# Mutating a minibinder against a bacterial peroxiredoxin

The binder covers a surface made mostly of loops on a bacterial thioredoxin-dependent peroxiredoxin, an enzyme that reduces peroxides. Hydrophobic side chains lie there beside positively charged ones. All structures and binding changes described here are computed predictions, unconfirmed by measurement.

Target sequence: MPVSRRQLLLSSLLALPALVLAPRSAQALGGPQPPVDEPAPDFSLPTDDGRERLSLADFRGQWLVLYFYPKDGTPGCTLEAQRFQQDLAAYAERNAQIVGVSADDLSSHSRFRENEGLSYPLLADVKGEVSKRYGSWLAPFSLRHTYIIDPEGVLRANFTAVRPVIHSKEVLAKLDELQAG

Starting binder, 67 residues with three helices: QDDDSEEADARRRRLLERMQAEVDRALEAGDEEAAGRIAEVAYLLLDHLRFDSKLMQYLKRLVKRYQ

Backbone model:
């Protein structure tokens, strides 16, 4: 539902001093976020890496960095993927697996993997069903969000304000924090 | 396609209007990273809809600035 500029202005004008404590109207694009410290939403999706499908259960015993992105081959998605690829040894040292998810199909993922030299799985969420469960869907695209899931399948962190150039390093830092506790 | 294309187009246009408003709001607040994230999705949606407009070029520049 579109919000007109008049309605936005009226909302601002109704921000009375007595309502300074009123909740901010920040609505996350992509839907409600799954709660941290609870079981991560389940998934089972086709993968471009020869295994046919990957599910959440396939990562039991290791950390999972599950990241959603809008579209194979765009500059931001390419930069993000390249930075994760560059850091794969650091993730492996932390017992962590990188997995990417978008609504692109498997042939697009295979092409993206080949063009960019990616060696981690890309999952095809063509109808956006898993992206929706992760609060990461703005049809017809997945939003650039990242989720850290522990070896028991519990969601431990989410990133909904991702900047591709720095993101892999901030995820590594968060993994270090989580693993120290 | 199989759905009501007129209603689907109306939904996509309403979404695009919301996204444009969110880009404007982010820029007015000085939150350039948020503007860039929203602009990327807006650009992809316009490209998906095959719109060719000055808005697309503006959004593309904004995305480049904050990648």

At the start, binder helix 2 supplies most of the interface. Its Val41, Leu44 and His48 meet a hydrophobic target loop containing Leu138, Pro140, Phe141 and Leu143, while its Glu33 and Glu40 form salt bridges with target Arg163 and Arg144. Each mutant is made from, and compared with, the current lead, initially this starting design.

## Leu45Arg and Tyr58Glu

What happens when Leu45Arg and Tyr58Glu add charges to binder helices 2 and 3?

The mutant comes out behind in the prediction. Binder Leu45 only grazes target Pro140 and Phe141, and binder Tyr58 has no lasting contact. The mutant cannot be placed reliably on the target, so the contacts leave the setback unexplained.

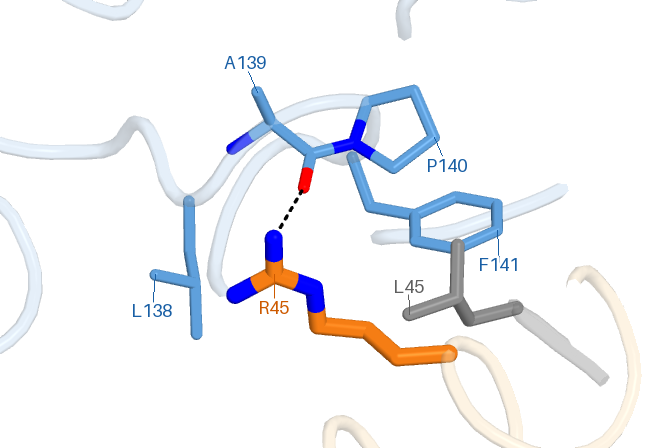
Leu45Arg near target Leu138, Pro140 and Phe141, with the old side chain gray, the new one orange and target residues blue. Only one of the repeated predictions is pictured each time, with dashes for its possible hydrogen bonds; the text goes by what most predictions agree on, which may be fewer bonds.

## Ala21Leu and Glu40Trp

How does the binder fare with the larger side chains of Ala21Leu and Glu40Trp?

It comes out far behind in the prediction, with no dependable binding position. Binder Ala21, in helix 1, has no steady partner on the target, but Glu40 pairs with target Arg144. Tryptophan is bulky and uncharged, making loss of that salt bridge the likelier cause.

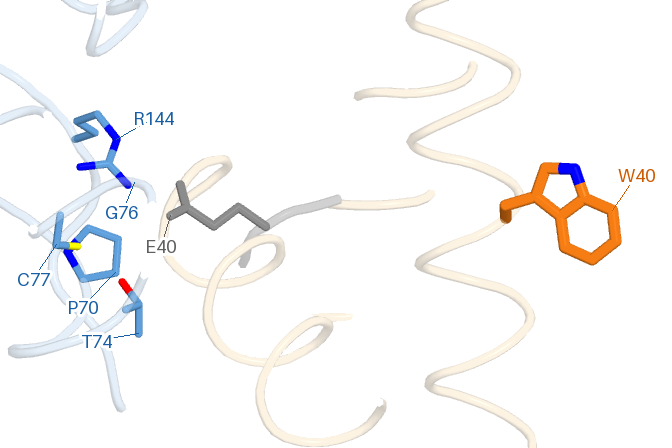
Glu40Trp overlaid on the earlier design's pose, with target Pro70, Cys77 and Arg144.

## Arg14Ala and His48Ile

What comes of making two binder positions nonpolar with Arg14Ala and His48Ile?

The prediction puts this pair far behind. Binder Arg14, in helix 1, makes no regular contact, whereas His48 rests against target Pro140. A branched isoleucine may replace that flat ring poorly, though the mutant's placement is too uncertain to tell.

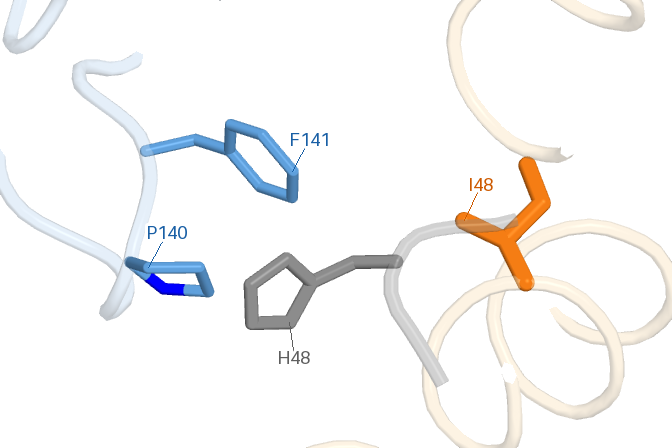
His48Ile superimposed on the earlier pose, beside target Pro140 and Phe141.

## Arg14Glu, Val41Leu, Leu44Lys and Gln67Gly

Where do Arg14Glu, Val41Leu, Leu44Lys and Gln67Gly leave the binder?

They leave it far behind in the prediction, without a reliable complex. In the current lead, Val41 meets target Leu138 and Leu143, Leu44 meets target Pro70, Lys71 and Phe141, and the terminal Gln67 meets target Pro164. Lysine at 44 would put a positive charge beside target Lys71, a plausible penalty, but the other mutations may contribute.

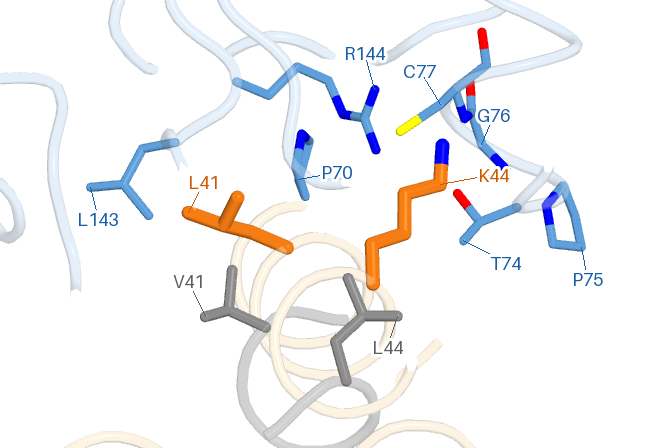
Leu44Lys and Val41Leu overlaid on the earlier pose, with target Pro70, Leu143 and Arg144.

## Glu40Phe and His48Asn

What do Glu40Phe and His48Asn do in binder helix 2?

Together they come out far behind in the prediction, and the binding position becomes uncertain. Phenylalanine cannot form a salt bridge with target Arg144, and asparagine offers target Pro140 less surface than histidine does. Either change could be responsible.

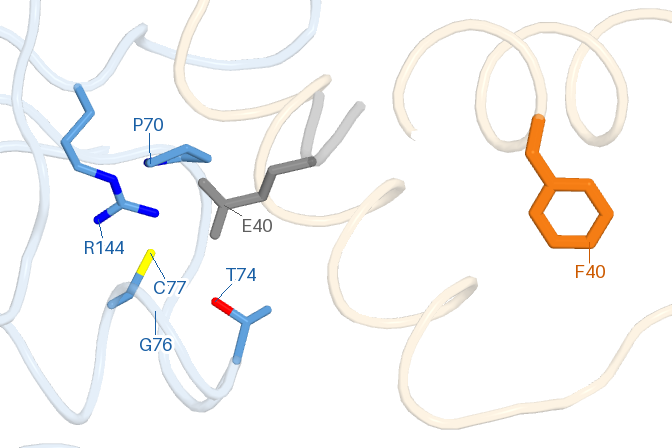
Glu40Phe set on the earlier pose, among target Pro70, Thr74 and Arg144.

## Arg14Tyr, Asp24Ala, Ile38Val and Leu45Gly

How does a binder with Arg14Tyr, Asp24Ala, Ile38Val and Leu45Gly compare?

It comes out behind in the prediction, with no trustworthy placement. The replaced residues do little at the interface: Asp24 brushes target Arg5, Leu45 brushes target Pro140 and Phe141, and the others have no steady contact. Glycine's flexibility may destabilize helix 2, something the contacts cannot show.

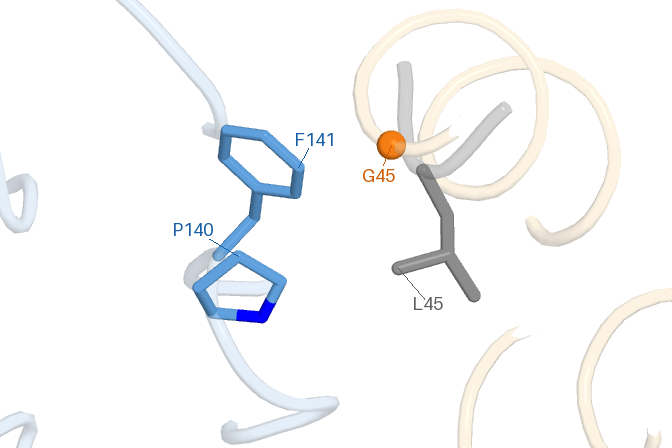
Leu45Gly beside target Pro140 and Phe141.

## Leu44Glu and Leu45Lys

What if Leu44Glu and Leu45Lys turn neighboring binder leucines into opposite charges?

In the prediction, the mutant falls far behind and finds no reliable position. Binder Leu44 lies against target Pro70, Lys71 and Phe141, with Leu45 at the edge of the interface. Glutamate could in principle pair with Lys71, but covering this largely nonpolar patch with charges probably costs more than it returns.

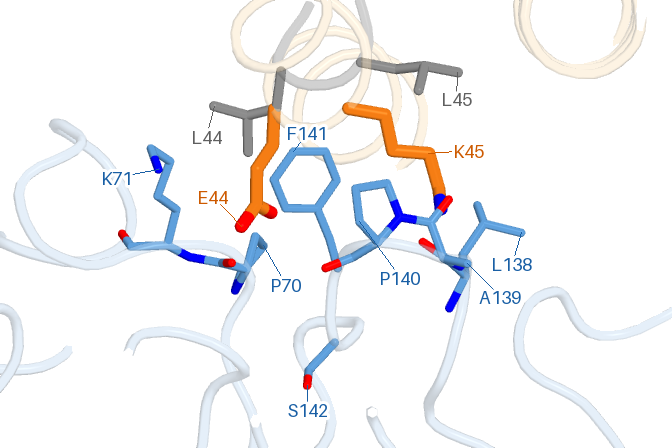
Leu44Glu and Leu45Lys overlaid on the earlier pose, with target Pro70, Lys71, Pro140 and Phe141.

## Glu33Ile, Arg37Gln, Leu45Arg and Gln57Arg

What follows from combining Glu33Ile, Arg37Gln, Leu45Arg and Gln57Arg?

This mutant comes out ahead in the prediction and becomes the current lead. In binder helix 2, Ile33 gives up the salt bridge to target Arg163 but lies against both that residue and Ala161. Where binder Arg37 leaned on Ala161, Gln37 hydrogen-bonds to the backbone of target Arg144 and Thr160. A neutral amide may suit this arginine-rich area better. Binder Arg45 meets target Pro140 and Phe141 more fully than leucine did, while position 57 still has no steady contact.

The binder also shifts. Its Ile38 gains target Leu29, Glu40 gains target Pro70, and Val41 trades target Leu143 for Phe141. Its Leu15 and Leu44 lose target Leu138 and Pro70, respectively. No single mutation can take the credit, and Leu45Arg comes out behind in its earlier pairing with Tyr58Glu.

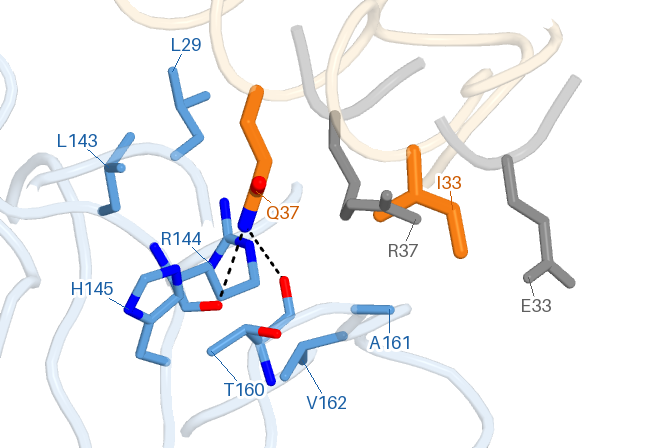
Arg37Gln and Glu33Ile with target Arg144, Thr160 and Ala161.

## Glu40Arg and Val41Phe

How does the current lead respond to Glu40Arg and Val41Phe?

The result comes out far behind in the prediction and cannot be positioned with confidence. Binder Glu40 touches target Pro70 and pairs with Arg144, which an arginine would be expected to repel. Phenylalanine may also be too large for the space binder Val41 fills against target Leu138 and Phe141.

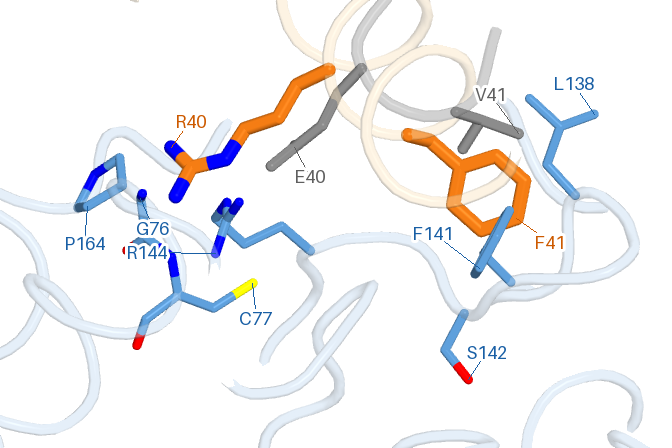
Val41Phe and Glu40Arg superimposed on the earlier pose, with target Leu138, Phe141 and Arg144.

## Glu40Ala and Arg45Met

What is the effect of removing two binder charges through Glu40Ala and Arg45Met?

The prediction places the mutant far behind. Met45 keeps arginine's contacts with target Pro140 and Phe141, but Ala40 loses both target Pro70 and the Arg144 salt bridge, which points toward position 40. The binder shifts, and new contacts, including a backbone hydrogen bond between its Gln67 and target Val165, apparently fail to compensate.

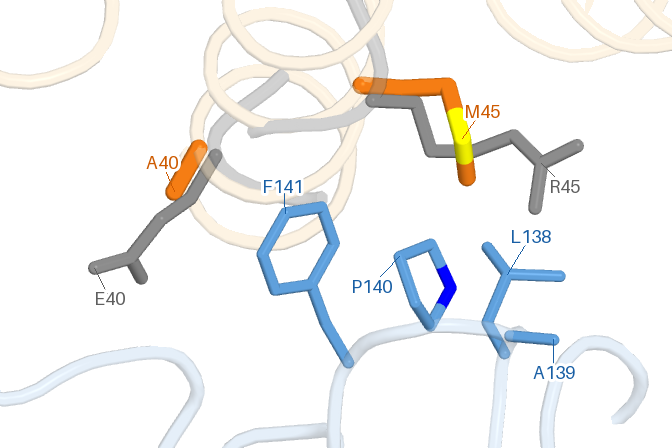
Arg45Met and Glu40Ala near target Pro140 and Phe141, with the old binder overlaid on the new pose.

## Glu22Met and Ser53Pro

What do Glu22Met in binder helix 1 and Ser53Pro in helix 3 change?

They come out ahead in the prediction, and both join the current lead. Unlike the glutamate it replaces, Met22 reaches target Leu138, a natural partner for a flexible hydrophobic side chain. Position 53 has no steady contact before or after, though proline could affect the binder's own shape. The two contributions cannot be separated.

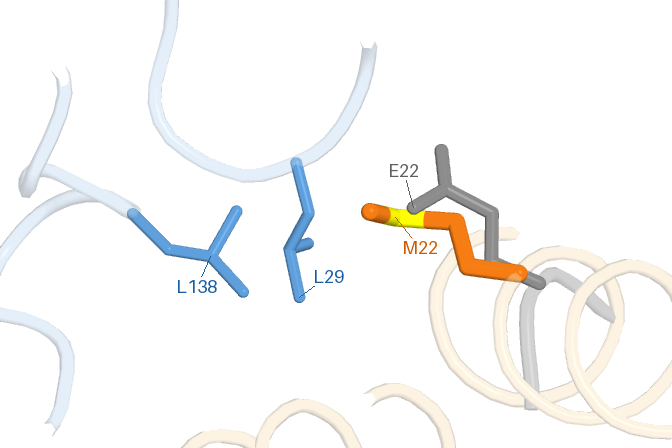
Glu22Met with target Leu29 and Leu138.

## Ala8Gly and Leu46Phe

How do Ala8Gly in binder helix 1 and Leu46Phe in helix 2 fare?

In the prediction they come out ahead, making this mutant the current lead. Neither position touches the target consistently, before or after. Elsewhere, binder Met19 replaces Met22 against target Leu138, and binder Arg45 loses target Phe141. The helices may settle differently, but the contacts do not explain the gain.

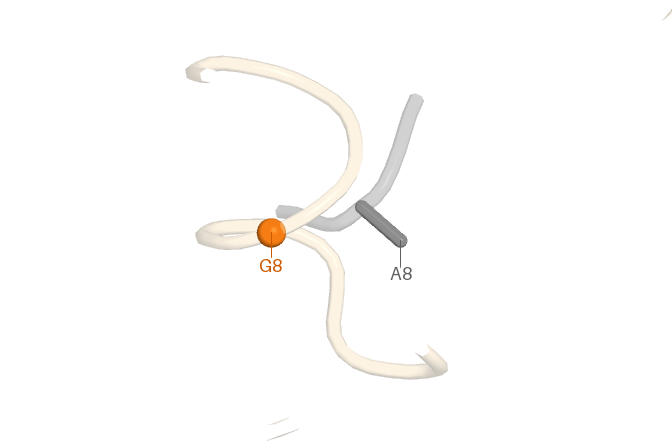
Ala8Gly, with no target residue near enough to draw.

## Ile38Trp and Glu40Leu

What happens with Ile38Trp and Glu40Leu in binder helix 2?

This pair comes out far behind in the prediction. Trp38 retains isoleucine's contacts with target Leu29 and Leu138, and Leu40 still touches target Pro70, but the salt bridge is gone. Binder Gln67 leaves target Pro164 to hydrogen-bond with Arg144. Nonpolar contact at position 40 seems a poor substitute for charge, although the tryptophan may also carry a cost.

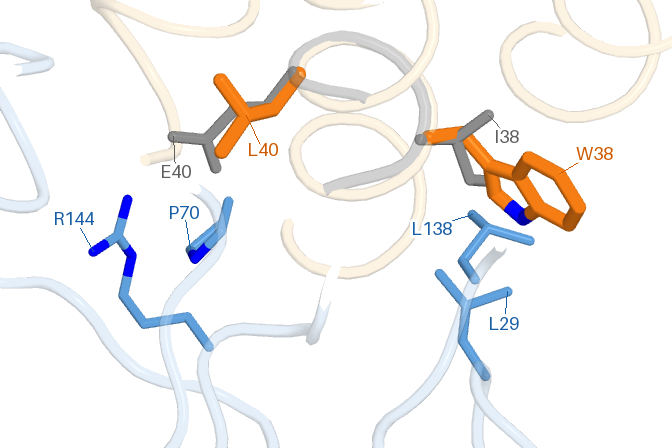
Glu40Leu and Ile38Trp with target Leu29, Pro70, Leu138 and Arg144, the old binder overlaid on the new pose.

## Leu49Tyr and Arg65Gly

Where does a binder with Leu49Tyr and Arg65Gly stand?

It comes out about level in the prediction, and neither mutation is kept. Position 49, in helix 2, has no regular contact with either side chain. In helix 3, Gly65 just skims target Arg163, where arginine had no steady partner. Both positions appear peripheral.

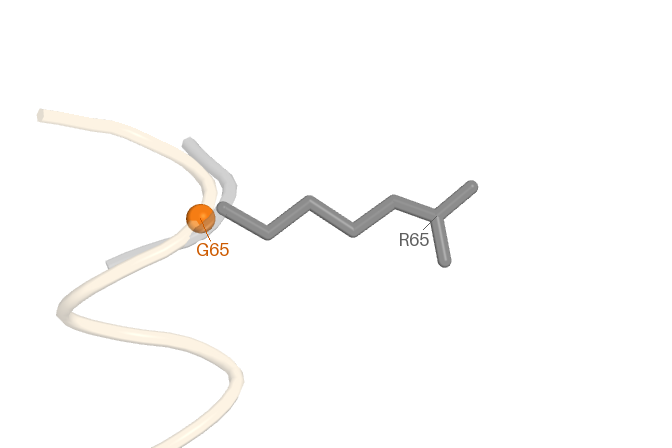
Arg65Gly, with no target residue close enough to show.

## Arg45Lys and Tyr66Arg

What do Arg45Lys and Tyr66Arg do to the current lead?

They put it far behind in the prediction. Binder Lys45 still rests on target Pro140 but lacks arginine's hydrogen bond to the backbone of target Ala139. In helix 3, Arg66 grazes target Arg163, as tyrosine did, and also Pro164. The lost hydrogen bond may matter, as may the added positive charge near Arg163.

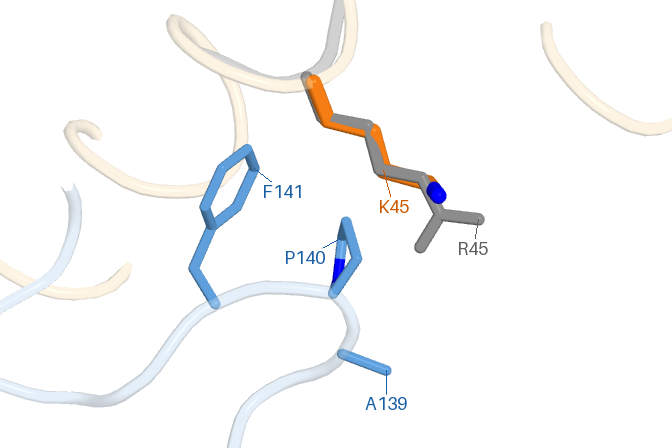
Arg45Lys beside target Ala139, Pro140 and Phe141.

## Ile33Leu, Ile38Trp, Glu40Asp and Arg45Lys

How does the binder take Ile33Leu, Ile38Trp, Glu40Asp and Arg45Lys, which preserve every charge?

It comes out far behind in the prediction, with no dependable placement. In the current lead, Ile33 meets target Ala161 and Arg163, and Ile38 meets target Leu29 and Leu138, so new shapes could disturb either fit. Aspartate may be too short for target Arg144, and lysine may again miss target Ala139. Any of these could contribute.

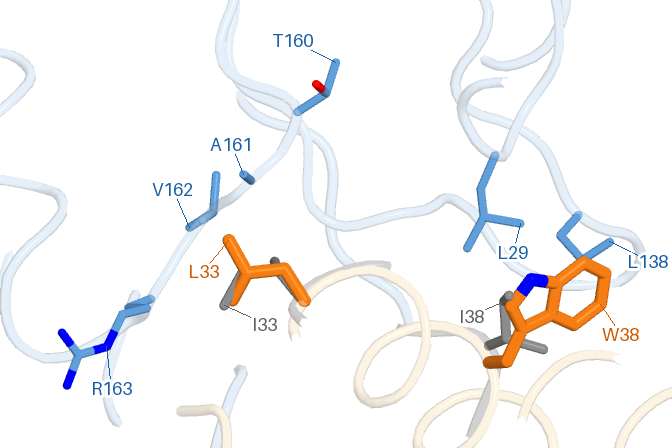
Ile33Leu and Ile38Trp with target Leu29, Leu138, Ala161 and Arg163.

## The final design and what the target wants

The best design is the current lead established by Ala8Gly and Leu46Phe, which also carries Glu22Met, Glu33Ile, Arg37Gln, Leu45Arg, Ser53Pro and Gln57Arg. It comes out far ahead of the start in the prediction, with a confidently modelled interface.

Final sequence: QDDDSEEGDARRRRLLERMQAMVDRALEAGDEIAAGQIAEVAYLRFDHLRFDPKLMRYLKRLVKRYQ

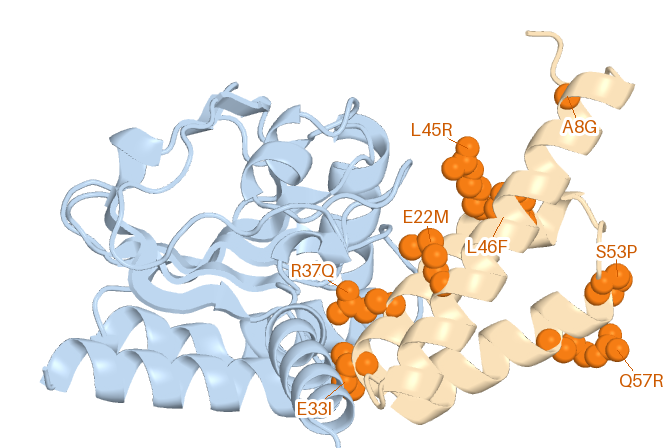
The final complex, with the target pale blue, the binder pale orange and side chains that differ from the start as orange spheres.

The predictions favor an interface carried by binder helix 2, with glutamate at position 40 facing target Arg144. Every mutant replacing it falls far behind, although each also carries another mutation. Around it they favor medium-sized hydrophobic side chains: Ile33 against target Ala161 and Arg163, Ile38 against target Leu29 and Leu138, Val41 against target Leu138 and Phe141, and Leu44 against target Lys71 and Phe141. Binder Gln37 and Arg45 add hydrogen bonds to the target's backbone, while Met19 and Gln67 extend the interface to target Leu138 and Pro164.

As far as combined mutations can show, the predictions favor avoiding charge at binder position 44, larger side chains at 38 and 41, lysine or glycine at 45 and, most consistently, any loss of glutamate at 40.